# Shaping a nanobody against a phosphotransferase IIB component

The target is the lichenan-specific phosphotransferase enzyme IIB component from Lactobacillales. The site addressed here combines loops with neighbouring helices and offers both nonpolar and charged side chains.

Target sequence: MTKTIILACVGGLTTSMLVERINEVIHRDQLDYSFYSIGITGMNNLKNIDVLLLSPQLAYLEEKAKASLQVPVAVISDEDFELMRGEEVLRQAEVLMD

Starting nanobody: EVQLVESGGGVVQPGGSLRLSCAASGFTISEHFMYWYRQAAGIERELIASILRKGATDYVDSVKGRFTISRDNSENTMYLQMNSLRAEDTGLYYCATRADIRGPYRYVWGQGTLVTVSS

Here is the predicted structure of the unmutated complex.
Amino acid sequence: MTKTIILACVGGLTTSMLVERINEVIHRDQLDYSFYSIGITGMNNLKNIDVLLLSPQLAYLEEKAKASLQVPVAVISDEDFELMRGEEVLRQAEVLMD
Amino acid sequence: EVQLVESGGGVVQPGGSLRLSCAASGFTISEHFMYWYRQAAGIERELIASILRKGATDYVDSVKGRFTISRDNSENTMYLQMNSLRAEDTGLYYCATRADIRGPYRYVWGQGTLVTVSS
């Protein structure tokens, strides 16, 4: 079954580059993941997902997301986000889905 | 001691402008992600803008194009320029950072500055 990974974020260049890097890794390694990035309003309608990652700006929403979702939720570190470490972010999602 | 003090709030008519300031002490603002939040009565506090350590900025859709976050590192002060204000922008505005010296995701908040947009 294809696993669905969601990144909730605030728009901007750093976010766009991180998303691009994650998609590059998924394509490069032919990983069977469905990966989407969404904004804050998209968090209200999440269905059929396997893991939610939050960008650091959205850390204040972590406890609310955990309470309303039945899947793992975690916040990306400041370093992994700002340095666009797509491999590390994807690994974080993989560990959480195990 | 780590402290954030907001100022610049006030009463303004729709379409007006305000500039908020956030003076920081006890740490260097350029070494942290810095945020502006707002809280309207009866509503949860919401993120509106952020500025990263290297200066990249992010905005939520509701304020994009109207609000500008900036900072002056020599004054250790962050700003929020708010233009084209609307009634729904009314609320208590906070600056914040996450200080990692108290563990992950511990926020340091200011006291807030009130913005009222009414005719």

Numbering is sequential along each chain, with no antibody scheme applied. All structures are computed, and effects on binding are predicted from them rather than measured.

At the start, the binder's CDR1 and CDR2 face a target helix bearing Asp78, Glu79, Phe81 and Glu82, along with the loops containing Val10 and Gln57. The framework and CDR3 meet the helix around target Tyr60. Each variant is built from and compared with the incumbent, the best design so far.

## CDR2 and CDR3 around the site

The first variant combines Y59V in CDR2 with R98S in CDR3, and the modelled interface deteriorates sharply. In the incumbent, binder Tyr59 only grazes target Val10, whereas Arg98 rests against target Ala59 and forms a salt bridge with Asp78. The variant cannot be placed reliably. Losing the arginine is the likelier cause, but the substitutions are not separated.

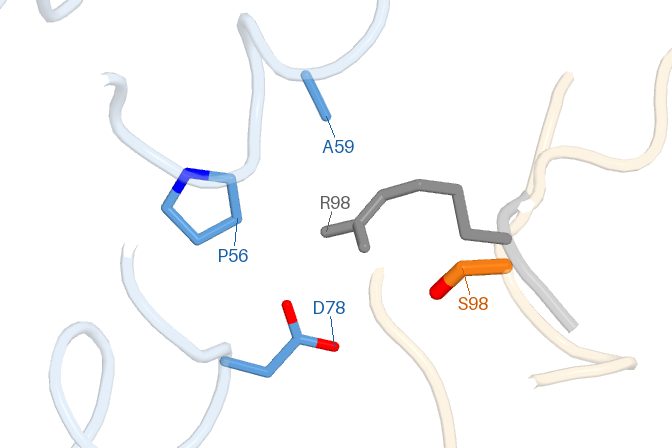
R98S beside target Pro56, Ala59 and Asp78, with the old side chain in gray, the new one in orange and target residues in blue. These views use one predicted model apiece and draw its polar contacts as dashes; the discussion ignores those that don't recur across predictions.

Y105R, in CDR3, leaves predicted binding about the same. The tyrosine lies against target Ala59 and Val75 and hydrogen-bonds to the Val75 backbone; arginine merely brushes Val75 and Asp78. Binder Arg98 also loses its salt bridge, suggesting that these contacts are dispensable here. The incumbent stays.

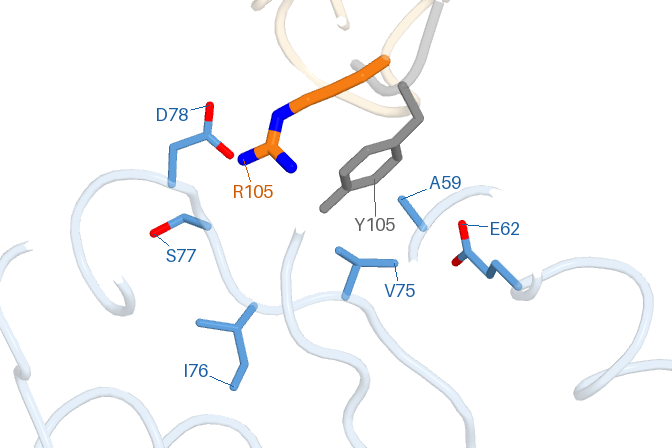
Y105R near target Ala59, Glu62, Val75 and Asp78.

Pairing A56N in CDR2 with I101E in CDR3 is expected neither to help nor to hurt. Binder Asn56 turns a glancing contact with target Thr14 into a hydrogen bond, while Glu101 brings a negative charge near target Glu79, where isoleucine had no lasting partner. Attraction and repulsion may cancel, and the pair is set aside.

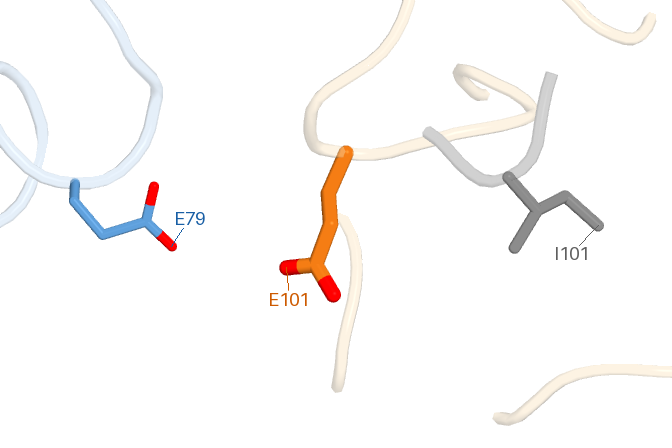
I101E near target Glu79, with the old binder superimposed on the new pose.

S50N in CDR2 together with Y105G in CDR3 is predicted to diminish binding. Binder Asn50 packs against and hydrogen-bonds to target Gln57, which serine scarcely reached, but binder Asp58 loses its own bond to that residue. Gly105 gives up the tyrosine's contacts. Trading hydrogen bonds may fail to repay the lost packing, and neither substitution is kept.

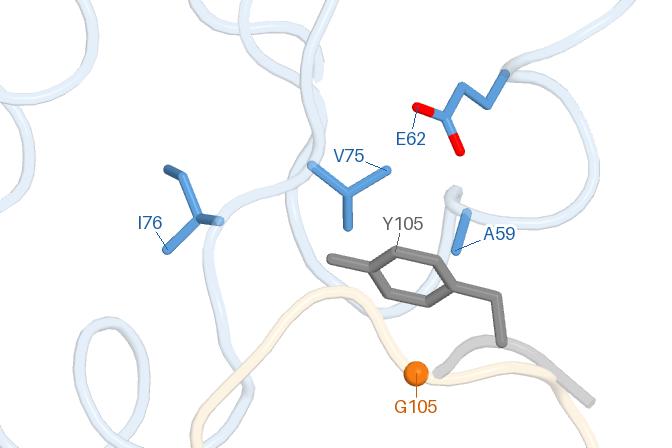
Y105G beside target Ala59, Glu62 and Val75.

## The acidic helix

With R53K in CDR2, predicted binding is weaker. Lysine preserves the salt bridge to target Glu79 and the packing and backbone hydrogen bond with Glu82, but loses the Glu82 salt bridge. Arginine's broad guanidinium group seems better able to span both carboxylates, and it remains.

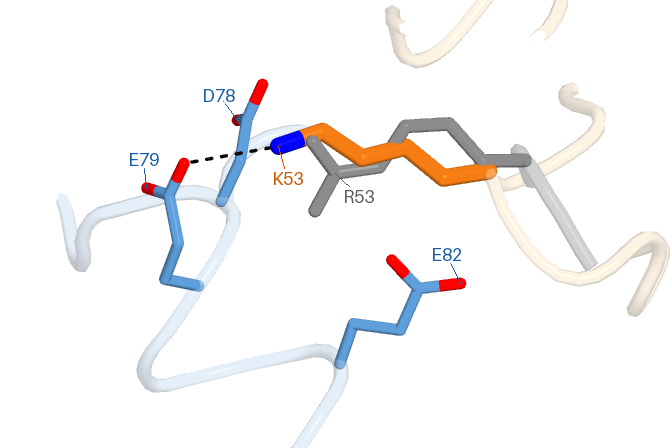
R53K facing target Asp78, Glu79 and Glu82.

The CDR1 substitution F33N makes the nanobody far less likely to bind, by the model. The phenylalanine ring nestles among target Pro56, Asp78, Phe81 and Glu82; with asparagine, no dependable binding arrangement emerges. A small polar amide probably cannot fill that space, so Phe33 is retained.

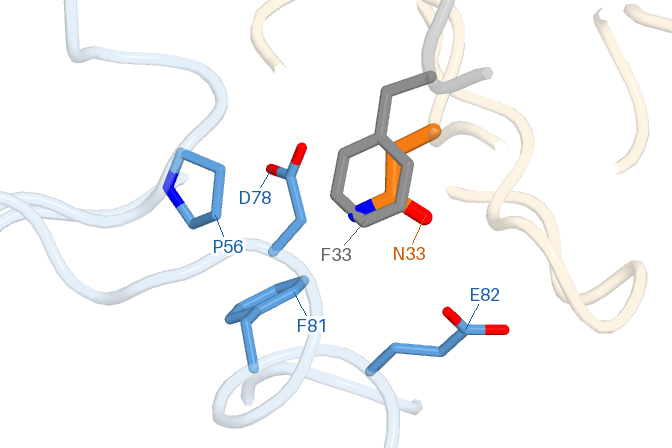
F33N among target Pro56, Asp78, Phe81 and Glu82.

K54R in CDR2 has no appreciable effect on predicted binding. Arginine keeps the backbone hydrogen bond with target Glu82 and adds packing against it. Neither basic residue forms a salt bridge, so the charge may contribute little. The incumbent is unchanged.

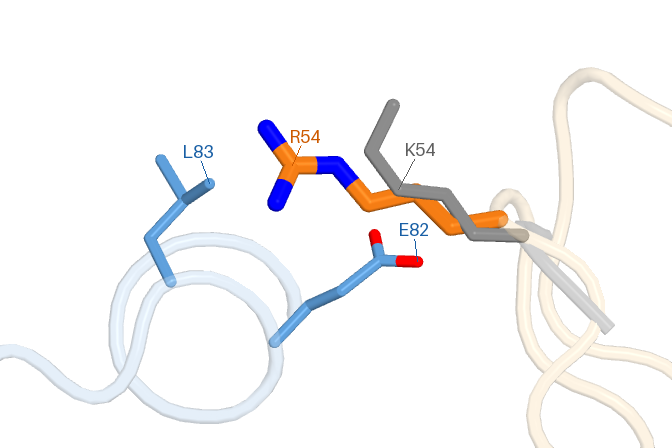
K54R beside target Glu82 and Leu83.

## The target loops and the CDR3 edge

The next variant carries K54L and D58E in CDR2 plus Y105R in CDR3, and the modelled interface improves. Binder Asp58 touched target Val10 and hydrogen-bonded to Gln57. The longer Glu58 keeps that bond, lies against target Gly11 and Gly12, and hydrogen-bonds to the backbone and side chain of Thr15. Glycine-rich loops expose backbone groups that can suit a carboxylate.

Binder Leu54 keeps the backbone bond with target Glu82 and packs against it, while Arg105 takes over the salt bridge to target Asp78 from Arg98. Glutamate's reach is a plausible explanation, but its contribution is not isolated. All three substitutions enter the incumbent.

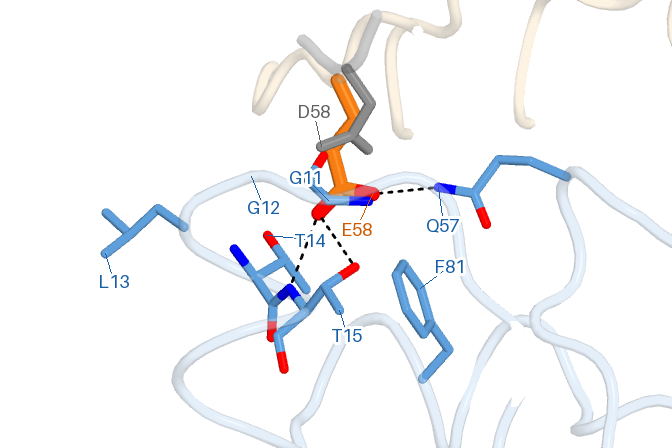
D58E beside target Gly11, Gly12, Thr15 and Gln57.

Y35N in CDR1 with A56N in CDR2 is predicted to boost binding. Binder Asn56 again hydrogen-bonds to target Thr14. Asn35 largely withdraws from target Gln57, where tyrosine had packed, but binder Phe33 and Ser50 now meet that residue, and Leu47 reaches target Val10. Removing a bulky ring may let its neighbours settle closer. Both substitutions are carried forward, their separate effects unknown.

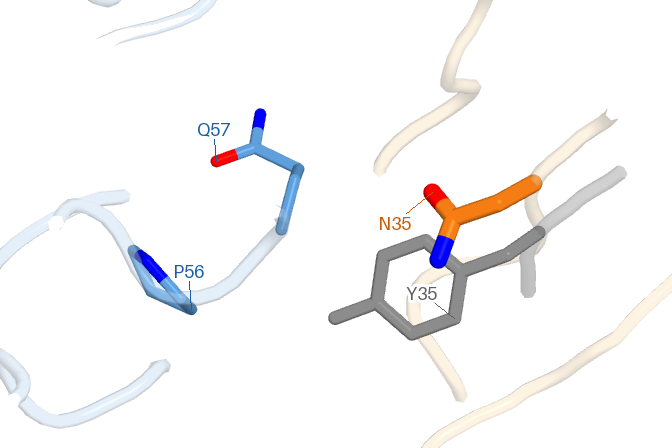
Y35N near target Pro56 and Gln57.

P104E, in CDR3, is expected to help, and it joins the incumbent. Neither proline nor glutamate contacts the target consistently. Neighbouring binder Arg105, whose partner varies between models, moves its salt bridge from target Glu62 back to Asp78. An indirect effect on loop shape is possible, but direct contacts do not explain the gain.

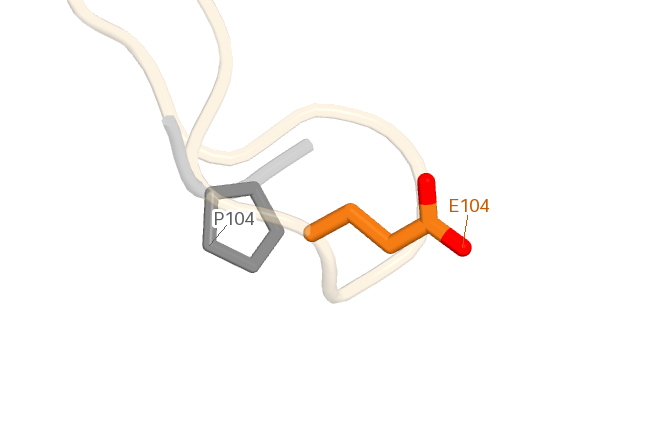
P104E, with no target residue close enough to be drawn.

## The central contacts and their surroundings

When F33K in CDR1 accompanies Y107F in CDR3, predicted binding is much weaker. The model finds no trustworthy placement. Lysine puts a charge where the ring packed among target Pro56, Gln57 and the acidic helix. Binder Tyr107 had rested on target Ala59 and Tyr60 and hydrogen-bonded to the Tyr60 backbone; phenylalanine lacks its hydroxyl. The result echoes F33N, although either substitution could contribute, and both are discarded.

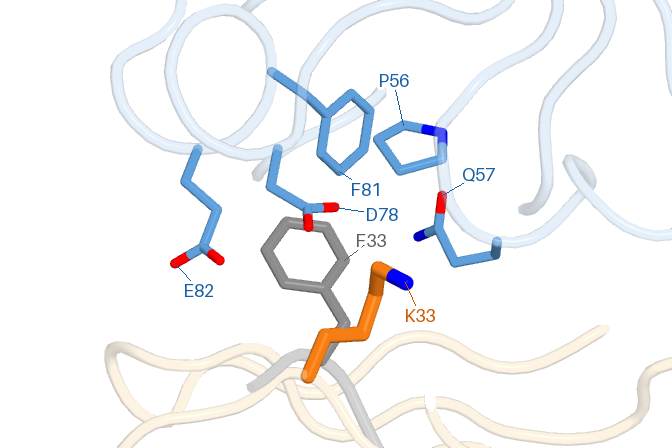
F33K among target Pro56, Gln57, Asp78, Phe81 and Glu82.

A99P in CDR3 leaves the nanobody about as likely to bind, by the model. Neither residue has a persistent target contact, and the loop apparently tolerates proline's restricted backbone. The incumbent keeps alanine.

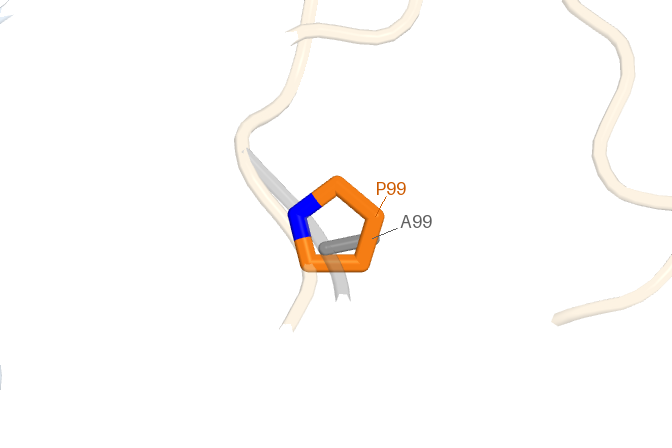
A99P, with no target residue near enough to show.

Combining L54R and E58Y in CDR2 with Y107F in CDR3 is expected to hurt greatly. No reliable complex is obtained, so any explanation rests on the old contacts. Tyrosine removes the binder carboxylate bonded to target Thr15 and Gln57 and may crowd the glycine loop. The contacts of Leu54 with target Glu82 and of Tyr107 with target Tyr60 may also suffer. The incumbent stands.

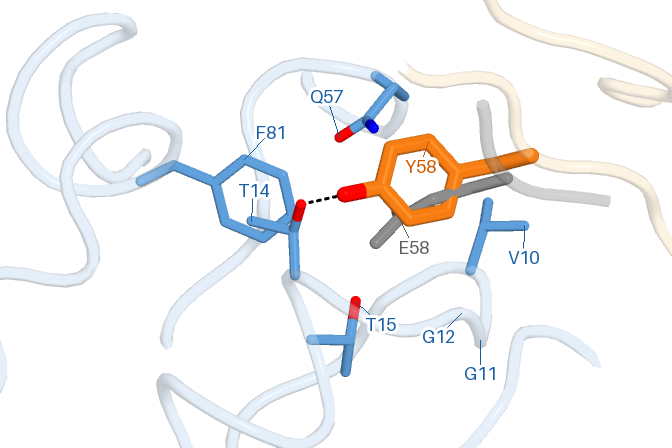
E58Y beside target Val10, Gly11, Gly12, Thr15 and Gln57.

With H32N in CDR1, L52T in CDR2 and I101V in CDR3, predicted binding is essentially unchanged. Binder positions 32 and 101 have no steady partner before or after. Leu52 packed against target Thr14, Phe81 and Glu82, whereas threonine only skims the latter two. Binder Glu58 gains a hydrogen bond to the target Gly11 backbone but loses its Gln57 bond and Phe81 packing. The interface seems to absorb this rearrangement, though the variant is not adopted.

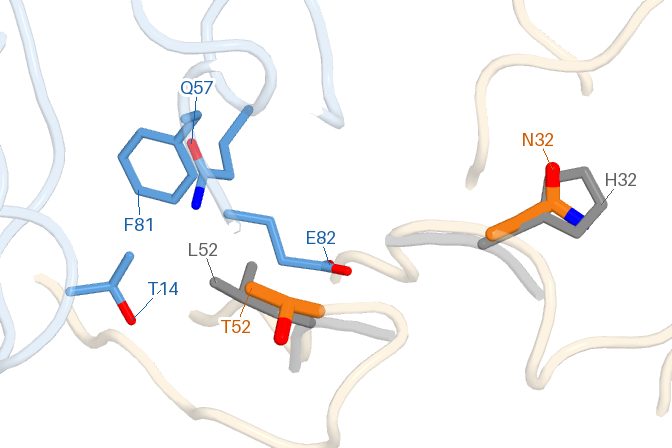
L52T and H32N with target Thr14, Gln57, Phe81 and Glu82.

E58Y in CDR2 with R98W in CDR3 is predicted to diminish binding severely. Binder Tyr58 retains only packing against target Val10, losing glutamate's hydrogen bonds. Trp98 lies against target Ala59 and Val75 but cannot form the Asp78 salt bridge. Binder Leu47 and Ser50 also lose contact with target Gln57, although Trp109 gains packing on target Tyr60. These aromatic rings appear to be a poor exchange for the polar interactions, and the pair is rejected.

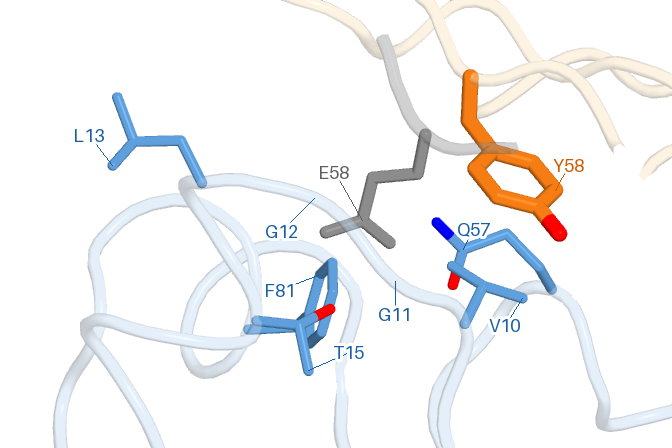
E58Y near target Val10, Gly11, Gly12, Leu13 and Thr15.

Under the CDR2 substitutions L52Y and L54R, the modelled interface deteriorates markedly. Binder Tyr52 touches the same target residues as leucine, but Arg54 loses the backbone bond and packing with target Glu82. Binder Phe33, Ser50 and Glu58 each lose some packing, though Glu58 gains a bond to the target Thr14 backbone. Since arginine was tolerated at position 54 earlier, the larger Tyr52 may be displacing the loop, but it is not tested alone. Neither substitution is kept.

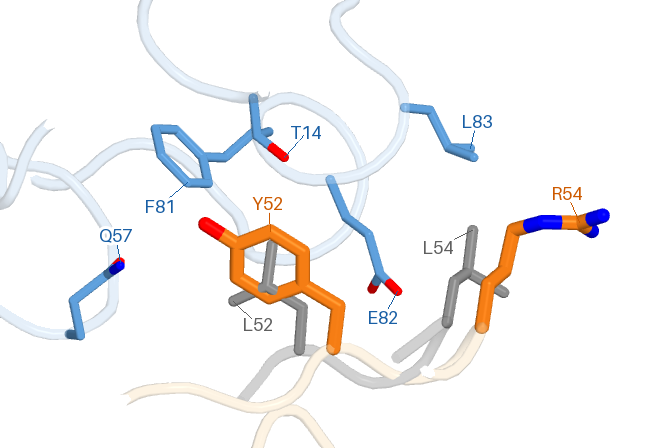
L52Y and L54R beside target Thr14, Phe81, Glu82 and Leu83.

## The interface as a whole

The best design carries Y35N, K54L, A56N, D58E, P104E and Y105R, and its predicted binding is far stronger than that of the starting nanobody.

Final sequence: EVQLVESGGGVVQPGGSLRLSCAASGFTISEHFMNWYRQAAGIERELIASILRLGNTEYVDSVKGRFTISRDNSENTMYLQMNSLRAEDTGLYYCATRADIRGERRYVWGQGTLVTVSS

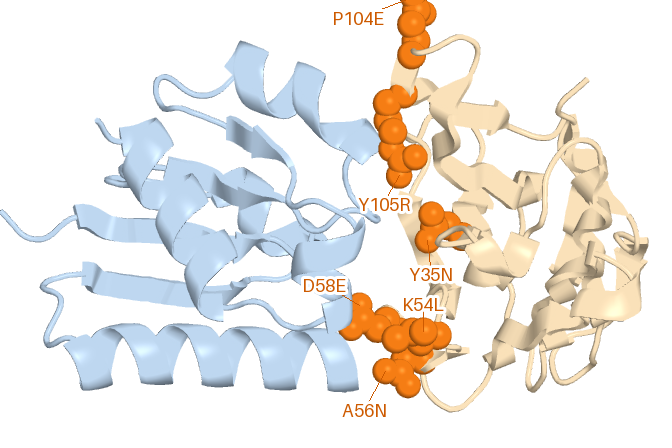
The final complex, with the target in pale blue, the binder in pale orange and side chains that differ from the start as orange spheres.

Against the target's acidic helix, the predictions favor an aromatic ring at binder position 33 and an arginine at 53 that spans target Glu79 and Glu82. Leucines at 52 and 54 supply packing, while Arg98 and Arg105 pair with target Asp78. Along target residues 10 to 15, the favored designs place glutamate at binder position 58 and asparagine at 56 as hydrogen-bond partners. They also carry a compact asparagine at 35 and glutamate at 104. Binder Tyr37, Leu47 and Tyr107 surround target Tyr60, and Glu44 pairs with target Lys64, although none of these is varied alone.

The predictions argue against replacing Phe33 with a polar residue or Arg53 with lysine. On the less direct evidence of combined substitutions, they also discourage bulky rings at binder positions 52 and 58, and the removal of Arg98 or the Tyr107 hydroxyl.